# Redesigning a minibinder against Cas6/Cmx6, one swap at a time

The target is the type I-MYXAN CRISPR-associated protein Cas6/Cmx6 from an unclassified *Nostoc*.

Target sequence: MDLIFNLIGETVPLDHGHELFSAIAHFEPELHKLNTVGIHTIVGIPKEGVIQLTKNSRLRIRLPVDQVRLVYPLAGKSLKIGKHTIRLGIPEIYLLEPAERLRSRIVIIQGYQEPGC

Starting binder sequence: MRVELFDSQDEFVDSADDFTSVRKDPNHAEVTVYAGDRILFSWINNGKPGARITARREGDTLTVRITLP

Here is the predicted structure of the unmutated complex.
Amino acid sequence: MDLIFNLIGETVPLDHGHELFSAIAHFEPELHKLNTVGIHTIVGIPKEGVIQLTKNSRLRIRLPVDQVRLVYPLAGKSLKIGKHTIRLGIPEIYLLEPAERLRSRIVIIQGYQEPGC
Amino acid sequence: MRVELFDSQDEFVDSADDFTSVRKDPNHAEVTVYAGDRILFSWINNGKPGARITARREGDTLTVRITLP
């Protein structure tokens, strides 16, 4: 499943993935022990060593459903990422759709579309 | 050319067409996919050293995999 947080802030470092994970794990150190957690790093407009956040920039965290309690409390927290600070909004919770699982099994069904999967 | 990324659990993460480069950082289990200077997507597993990140080209697809110890 995915937790998708809105972001409040201006910038993050251009290369922020490690510092982002560390900032999150500061609130929940157990995350370093899990091979099941992953983070889509923040996308925005790259400029001179930083990424400018846009209205479409999100923090998206993938984890098993039974581990949501480790990450959901990040809602409303501020993350220090290097010298930059961002605040997390309330996350949207998305379970993986059956069509996304078919994408994970891949390519055997080229061109297949299943409405209402 | 297409790139596809799979995580440490061999689950599909993301894909992109028309990428130009892939950055691999095994010290943080991190992969970043670019089109020029634009990030198409980026992903980090547990943020610890010891990851093995492989990229294998099969036809028009580059498959990137992360393995954790």
């Amino acid at each position: 499943m995915d937790l998708i947080f809105n972001l409040i802030g201006e910038t993050v470092p251009l290369d922020h993935g490690h510092e982002l994970f560390s900032a999150i794990a500061h609130f929940e150190p157990e995350l370093h022990k899990l091979n099941t957690v992953g983070i889509h790093t923040i996308v925005g407009i790259p400029k001179e060593g930083v990424i400018q956040l846009t209205k479409n920039s999100r923090l998206r965290i993938r984890l098993p459903v039974d581990q949501v309690r480790l990450v959901y409390p990040l809602a409303g927290k501020s993350l220090k990422i290097g010298k930059h600070t961002i605040r997390l909004g309330i996350p949207e919770i998305y379970l993986l759709e059956p069509a996304e699982r078919l994408r994970s099994r891949i390519v055997i069904i080229q061109g297949y579309q299943e409405p209402g999967c | 050319m297409r790139v596809e990324l799979f995580d440490s659990q061999d689950e599909f993460v993301d894909s992109a067409d028309d990428f130009t480069s892939v950055r691999k950082d095994p010290n943080h289990a991190e992969v970043t996919v670019y089109a020029g200077d634009r990030i198409l997507f980026s992903w980090i597993n547990n943020g610890k050293p010891g990851a093995r990140i492989t990229a294998r080209r099969e036809g028009d697809t580059l498959t990137v995999r992360i393995t954790l110890p």

Every structure and every binding outcome below is computed, not measured, so each effect is a prediction that experiment could overturn.

## Trial 1: Asp14Glu

The first swap, Asp14Glu, lengthens an acidic side chain in the binder's strand 2. It is predicted to be harmless, with no real change from the parent sequence, which here is the starting design. Asp14 only grazes the target's His40, and so does Glu14. Elsewhere, binder His28 loses its hydrogen bond to target His18, while Ser42 gains a backbone hydrogen bond to Thr41. The charge is kept at a spot with little contact, which probably explains the small effect. The parent stays as it was.

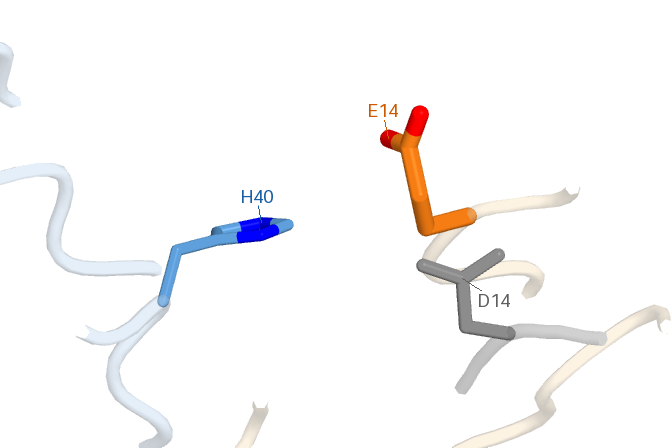
Asp14Glu beside the target's His40, with the old side chain in gray, the new one in orange and the target in blue. These views use one predicted model apiece and draw its polar contacts as dashes; some don't hold up in repeat predictions, and the text doesn't count them.

## Trial 2: Arg23Tyr

Arg23Tyr replaces a positively charged residue in strand 3 with an aromatic one. This is a far poorer predicted binder than the parent sequence. Arg23 forms a salt bridge with the target's Asp15. With tyrosine, the binder can no longer be placed reliably on the target, so there are no new contacts to read. The likely reason is charge: tyrosine is neutral and cannot pair with an aspartate as arginine does. The swap is dropped.

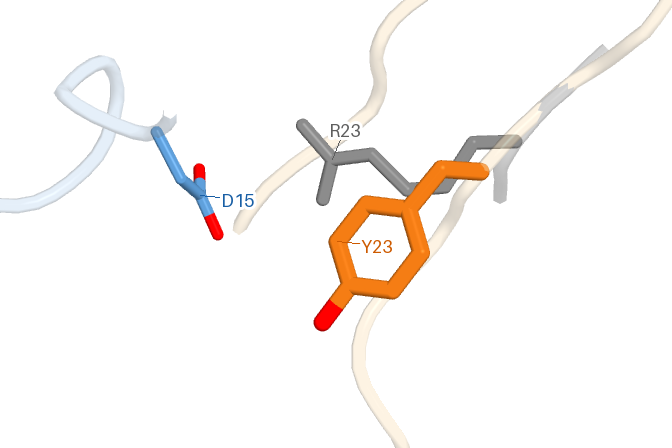
Arg23Tyr laid onto the parent's pose, near the target's Asp15.

## Trial 3: Glu30Arg

Glu30Arg reverses the charge of a strand 4 residue. The swap is predicted to be harmful. Glu30 sits close to the target's Asp15, negative beside negative, and Arg30 does form a salt bridge there. But Arg23 loses its own salt bridge with the same aspartate, and Gln9 and His28 each lose a hydrogen bond. New contacts from Glu4 and Phe6, at the target's Arg103 and Ser104, do not make up the difference. It seems that the swap moves the charge pairing more than it adds to it. The parent is unchanged.

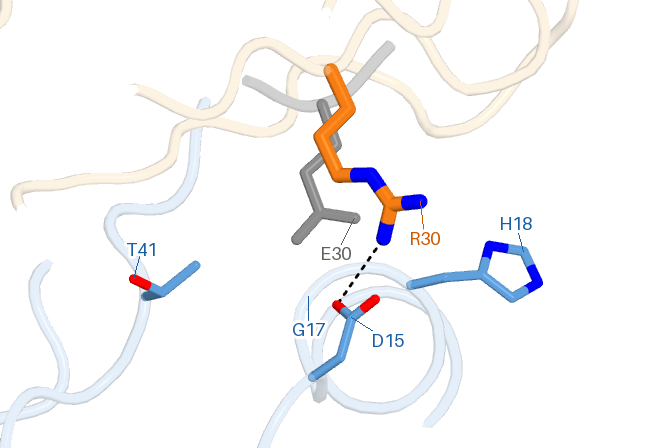
Glu30Arg near the target's Asp15, Gly17, His18 and Thr41.

## Trial 4: His28Pro

His28Pro changes a loop residue that both hydrogen-bonds to the target's His18 and packs against it. The result is a poorer predicted binder. Pro28 still packs on His18 but cannot replace the side chain's hydrogen bond. The whole pose also shifts: Gln9, Asn46 and Lys48 lose contacts, while Phe6 and Glu11 gain some. That hydrogen bond was also lost in trial 1 at no predicted cost, so the wider shift may matter more. The parent sequence carries on without the swap.

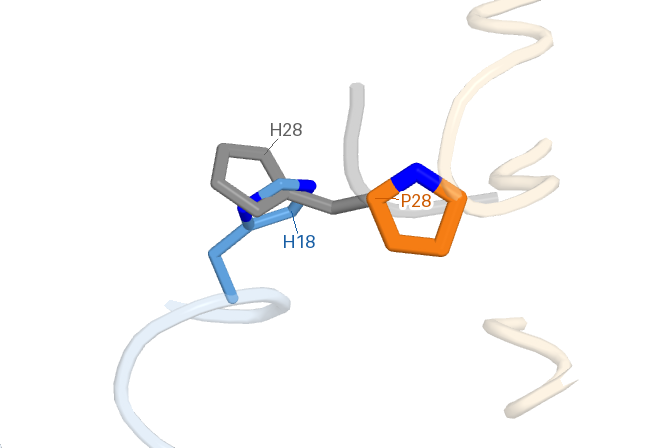
His28Pro beside the target's His18.

## Trial 5: Trp43Tyr

Trp43Tyr exchanges one aromatic residue for a smaller one in strand 5. It is predicted to be harmful. Oddly, the local contacts survive: Tyr43 packs on the same four target residues as Trp43, namely Gly38, Ile39, His40 and Arg62. The losses lie elsewhere, in the Arg23 salt bridge with Asp15 and in hydrogen bonds from Gln9 and Asn45 to the target's backbone. Contacts at position 43 therefore don't explain the result. Trp43 stays in the parent.

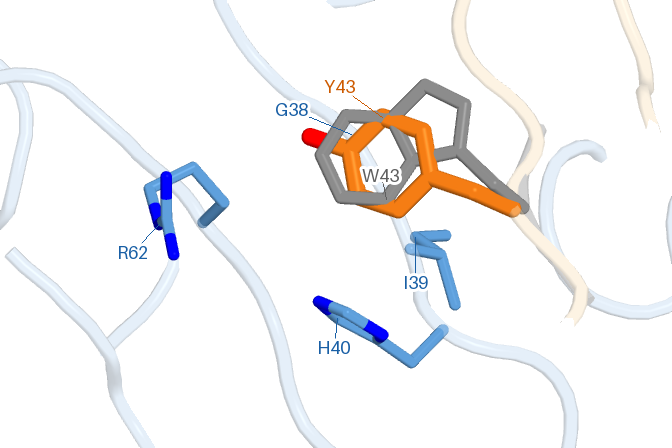
Trp43Tyr over the target's Gly38, Ile39, His40 and Arg62.

## Trial 6: Ser42Gly

Ser42Gly removes a small polar side chain from strand 5. This variant is a better predicted binder, by a plain margin, and becomes the new parent sequence. Ser42 bonds to the target's Thr41 through both backbone and side chain, and packs on it. Gly42 gives up the side chain's share but keeps hydrogen bonds to Thr41 through its backbone. A plausible reading is that the backbone pairing is what counts here, and that the smaller residue fits more comfortably.

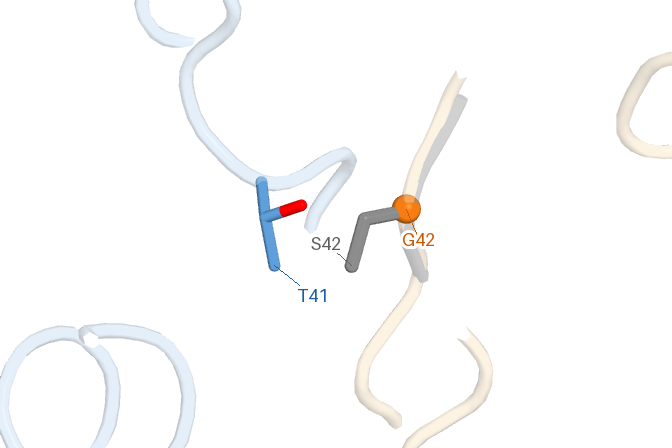
Ser42Gly beside the target's Thr41.

## Trial 7: Ile44Val

Ile44Val trims a single carbon from a hydrophobic side chain in strand 5. The swap is predicted to be neutral, neither helping nor hurting noticeably. Val44 still packs on the target's Gly17, Phe21 and Ile39 and keeps its backbone pairing with Ile39; only the contact with His18 goes. Both residues are greasy and similar in size, which likely accounts for the tie. The parent keeps Ile44.

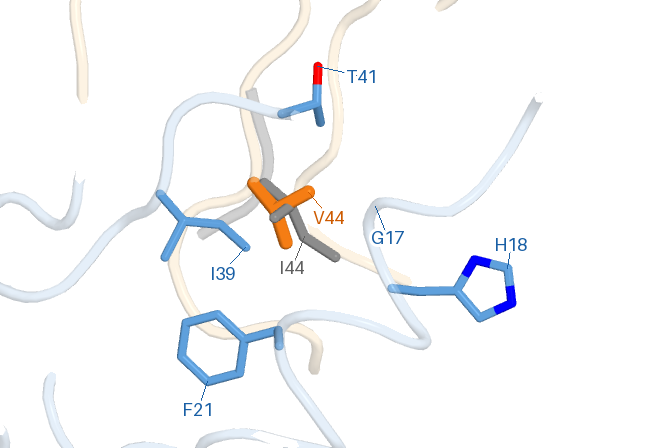
Ile44Val near the target's Gly17, His18, Phe21, Ile39 and Thr41.

## Trial 8: Trp43Gln

Trp43Gln replaces the large aromatic residue in strand 5 with a smaller polar one. It is predicted to be helpful, again by a plain margin, and it joins Ser42Gly in the parent sequence. Gln43 covers less of the target, keeping Gly38 and His40 but losing Ile39 and Arg62. In return it forms a hydrogen bond to His40, which neither Trp43 nor Tyr43 does. Nearby, Asp37 and Arg38 begin to pack on Pro46. The polar contact with His40 may be worth more than the lost aromatic surface.

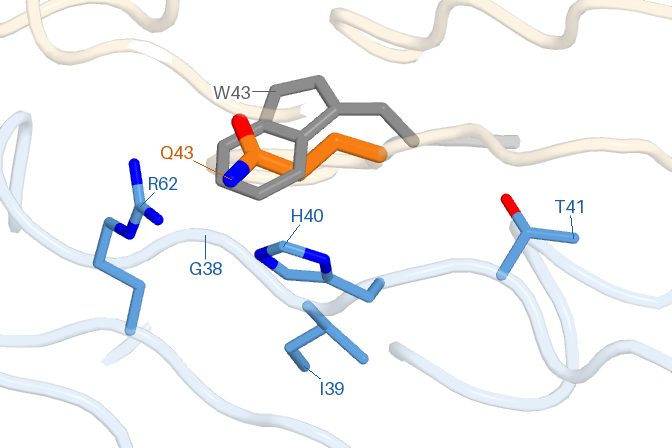
Trp43Gln near the target's Gly38, Ile39, His40, Thr41 and Arg62.

## Trial 9: Asp10Tyr

Asp10Tyr puts a bulky aromatic residue in place of a small acidic one in a binder loop. It makes a far poorer predicted binder. In the parent, the backbone of Asp10 hydrogen-bonds to the target's Ser104. With Tyr10 no dependable placement on the target emerges. The added bulk, the lost negative charge, or both could be to blame, and this one variant cannot separate them. Asp10 remains.

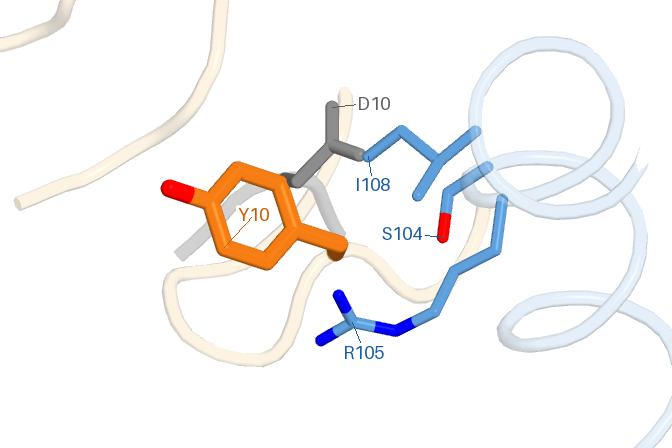
Asp10Tyr laid onto the parent's pose, near the target's Ser104, Arg105 and Ile108.

## Trial 10: Ile44His

Ile44His returns to strand 5, this time with a polar ring. The swap is predicted to be harmful. His44 still packs on Gly17, His18 and Phe21 and keeps the backbone pairing with Ile39, but it no longer packs on the Ile39 side of the site. Valine, which stays hydrophobic, held that contact in trial 7 and cost nothing. This suggests that the position favors a greasy side chain over a polar one. Ile44 is retained.

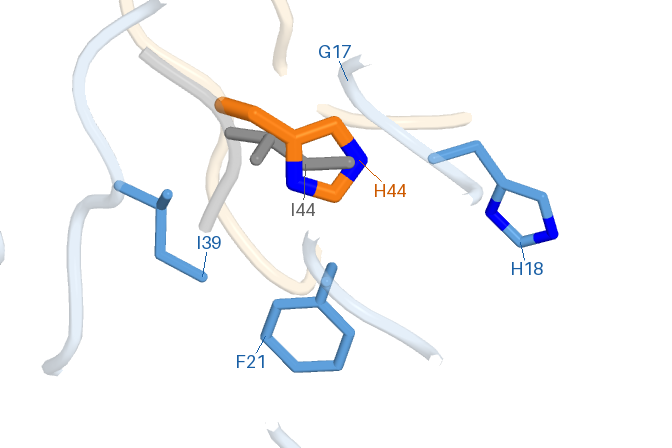
Ile44His near the target's Gly17, His18, Phe21 and Ile39.

## Trial 11: Phe6Ser

Phe6Ser cuts a large aromatic residue in strand 1 down to a small polar one. The prediction is strongly harmful. Phe6 packs on the target's Ser104, and with Ser6 the modelled complex loses any trustworthy arrangement. Serine has far less hydrophobic surface to offer, which is the probable cause, although one contact seems too little to explain so large a drop. The parent sequence is unchanged.

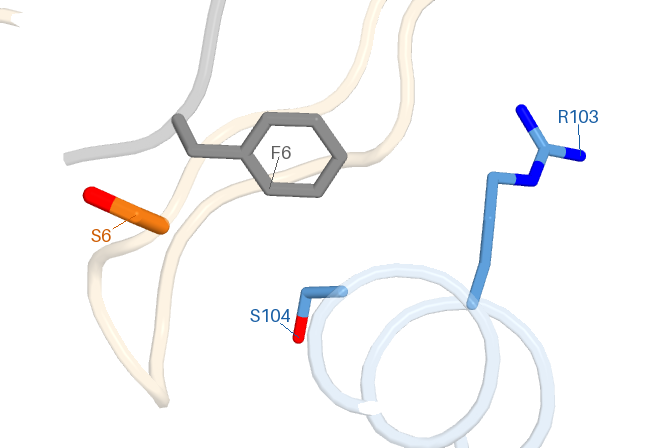
Phe6Ser laid onto the parent's pose, near the target's Arg103 and Ser104.

## Trial 12: Gly47Pro

Gly47Pro places the most rigid residue where the most flexible one sits, in the loop after strand 5. It is a far poorer predicted binder. Gly47 only brushes the target's His18 and Phe21, so little direct contact is at stake, yet the variant has no reliable pose. The loop probably needs a backbone freedom that proline denies it. Gly47 stays.

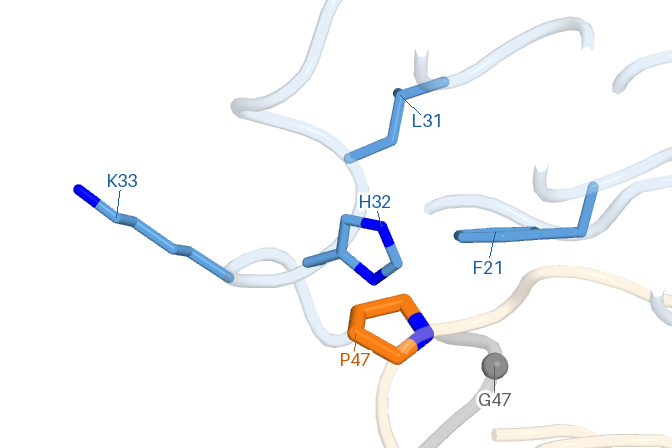
Gly47Pro laid onto the parent's pose, near the target's Phe21, Leu31, His32 and Lys33.

## Trial 13: Gly42Ser

Gly42Ser reverses the swap accepted in trial 6, now with Gln43 next door. It is predicted to be harmful, and by a large margin. Gly42 holds Thr41 through backbone hydrogen bonds; with Ser42 the binder's position on the target becomes uncertain. The direction agrees with trial 6, and the extra size of serine may again be the problem. Why the penalty is so large cannot be read from the contacts. Gly42 is kept.

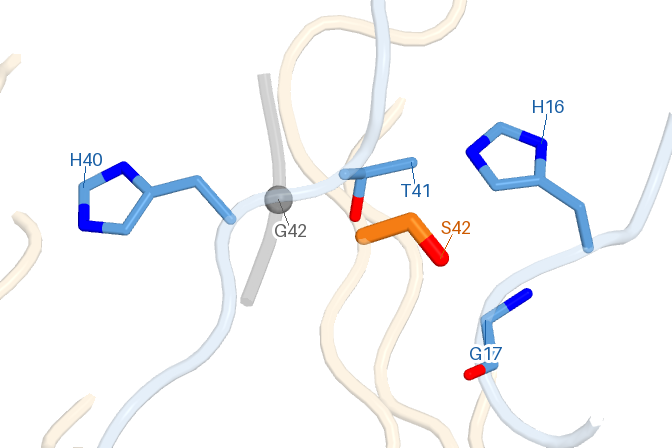
Gly42Ser laid onto the parent's pose, near the target's His16, Gly17, His40 and Thr41.

## Trial 14: Arg23His

Arg23His tests a second replacement for the strand 3 arginine. The variant is a poorer predicted binder, though the drop is smaller than with tyrosine. The salt bridge to the target's Asp15 disappears, and His23 settles on no lasting contact of its own. Gln9 also stops packing on Thr36. Histidine is shorter than arginine and often uncharged, so it is a weak stand-in for a partner to aspartate. The parent holds on to Arg23.

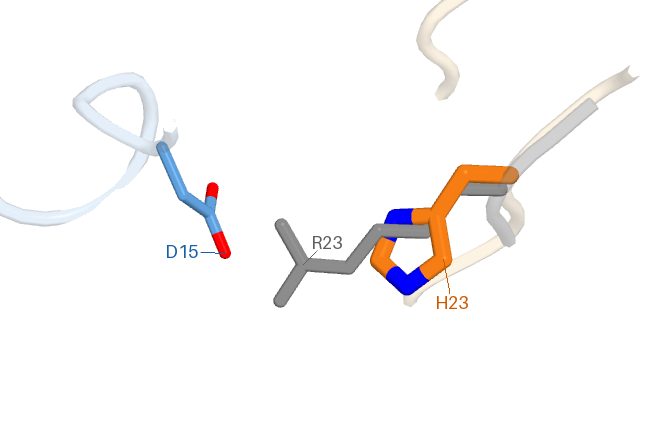
Arg23His near the target's Asp15.

## Trial 15: Asp7Asn

Asp7Asn neutralizes an acidic loop residue while barely changing its size. It is predicted to be helpful, by a plain margin, and joins Ser42Gly and Trp43Gln in the parent sequence. Asp7 forms a salt bridge with the target's Arg62, whereas Asn7 hardly contacts it. Binder Glu11 takes over Arg62, leaving its earlier salt bridge with Arg101, and Gln43 now packs on Ile39. The ionic contacts are rearranged with one fewer overall, so they do not clearly explain the gain.

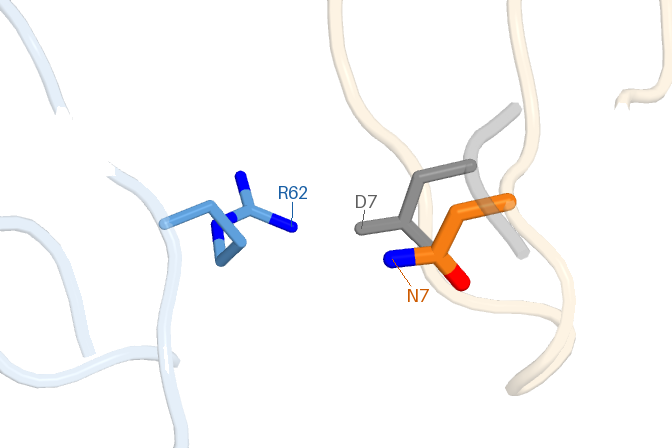
Asp7Asn near the target's Arg62.

## Trial 16: Phe6Asn

Phe6Asn again removes the strand 1 aromatic, this time for a polar amide. The outcome is a far poorer predicted binder. In the current parent, Phe6 makes only slight contact with the target's Arg101, yet without it no convincing pose remains. Serine failed in the same way, so a hydrophobic residue seems to be needed here, perhaps for more than its direct contact. Phe6 stays.

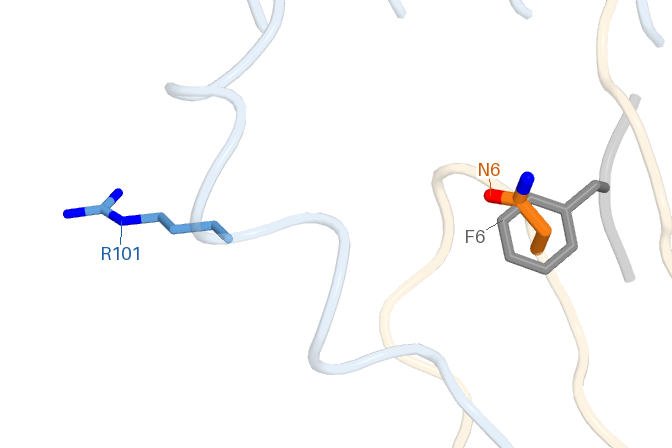
Phe6Asn near the target's Arg101.

## Trial 17: Lys48Phe

Lys48Phe swaps a charged loop residue for an aromatic one. It is predicted to be strongly harmful. The Lys48 side chain hydrogen-bonds to the backbone of the target's His32 and also packs on that residue. Phenylalanine could pack but has no polar group to hydrogen-bond, a likely part of the reason that the modelled binder loses its firm placement. The parent does not change.

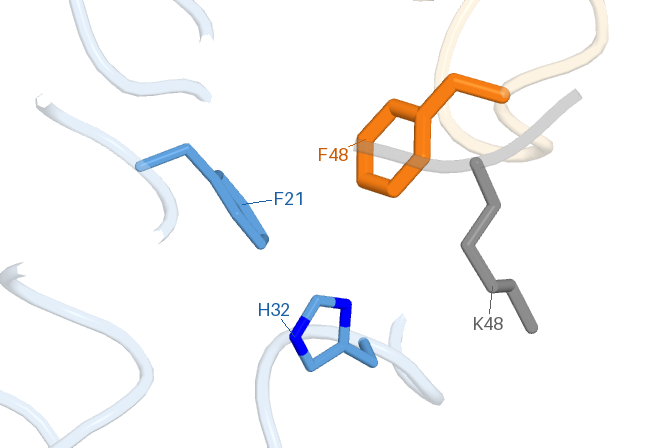
Lys48Phe laid onto the parent's pose, near the target's Phe21 and His32.

## Trial 18: Ile39Trp

Ile39Trp greatly enlarges a hydrophobic residue in strand 5. This is a far poorer predicted binder. Ile39 lightly touches a ring of target residues: Leu14, His16, Thr41, Ile42, Val43 and Ile51. With Trp39 the pose is no longer credible. Since both side chains are hydrophobic, size is the more probable fault, with too much bulk for a closely surrounded spot. Ile39 is kept.

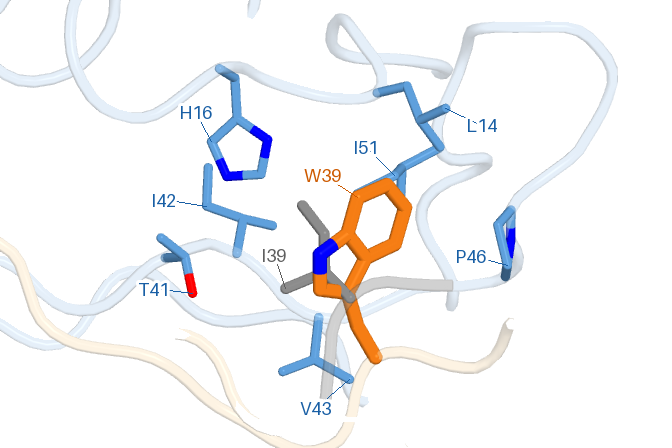
Ile39Trp near the target's Leu14, His16, Thr41, Ile42, Val43, Pro46 and Ile51.

## Trial 19: Asn46Val

Asn46Val replaces a polar loop residue with a hydrophobic one. The swap is predicted to be harmful, and severely so. Asn46 packs on the target's His32 and hydrogen-bonds to it through its backbone. Valine also has a backbone, so losing that bond is not inevitable, but the variant finds no stable placement. Asparagine's polarity may suit this loop better. The parent sequence stands.

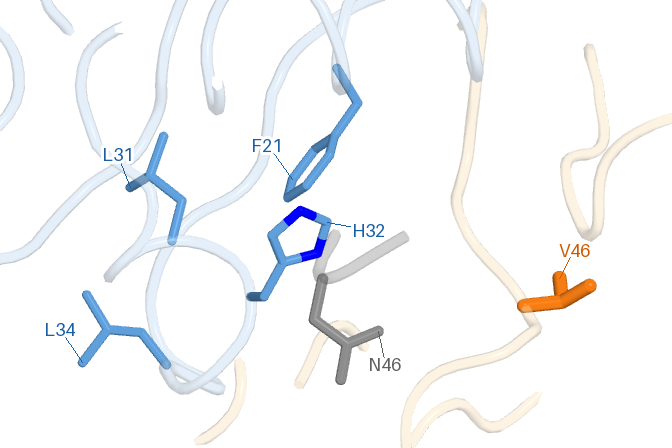
Asn46Val laid onto the parent's pose, near the target's Phe21, Leu31, His32 and Leu34.

## The best design

The overall best is the parent from trial 15, carrying Asp7Asn + Ser42Gly + Trp43Gln. It is predicted to be a much better binder than the starting design.

Final binder sequence: MRVELFNSQDEFVDSADDFTSVRKDPNHAEVTVYAGDRILFGQINNGKPGARITARREGDTLTVRITLP

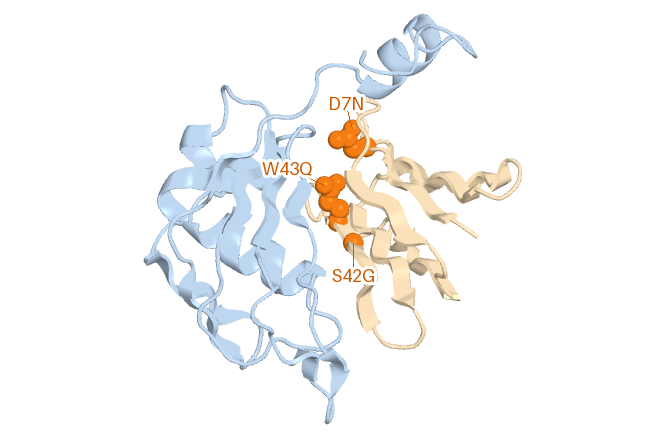
The whole final complex, with the target in pale blue, the binder in pale orange and the side chains that differ from the start as orange spheres.

## What this target wants from a binder

The predictions favor a strand 5 that pairs closely with the target through its backbone. Position 42 does best as glycine, facing Thr41. Position 43 favors glutamine, which can hydrogen-bond to His40, over tryptophan, with tyrosine poorer than tryptophan. Position 44 wants a hydrophobic side chain, isoleucine or valine, against Gly17, Phe21 and Ile39. Position 39 favors isoleucine over bulky tryptophan.

Opposite the target's Asp15, arginine at position 23 is the residue to keep; neither tyrosine nor histidine replaces it. Adding a second arginine at position 30 is not predicted to help.

In the loop after strand 5, the predictions favor Asn46, flexible Gly47 and Lys48 near His32. Near the start of the chain, they favor Phe6 over small polar residues, Asp10 over tyrosine, and Asn7 over aspartate, though the reason for that last gain is unclear. His28 is preferred to proline, but its hydrogen bond to His18 looks dispensable. Position 14 accepts either acid.

What to avoid, then, is bulk at positions 39 and 42, proline in the loop at 47, and the loss of positive charge at 23. Most positions were tried with only one or two replacements, so these are leanings, not rules.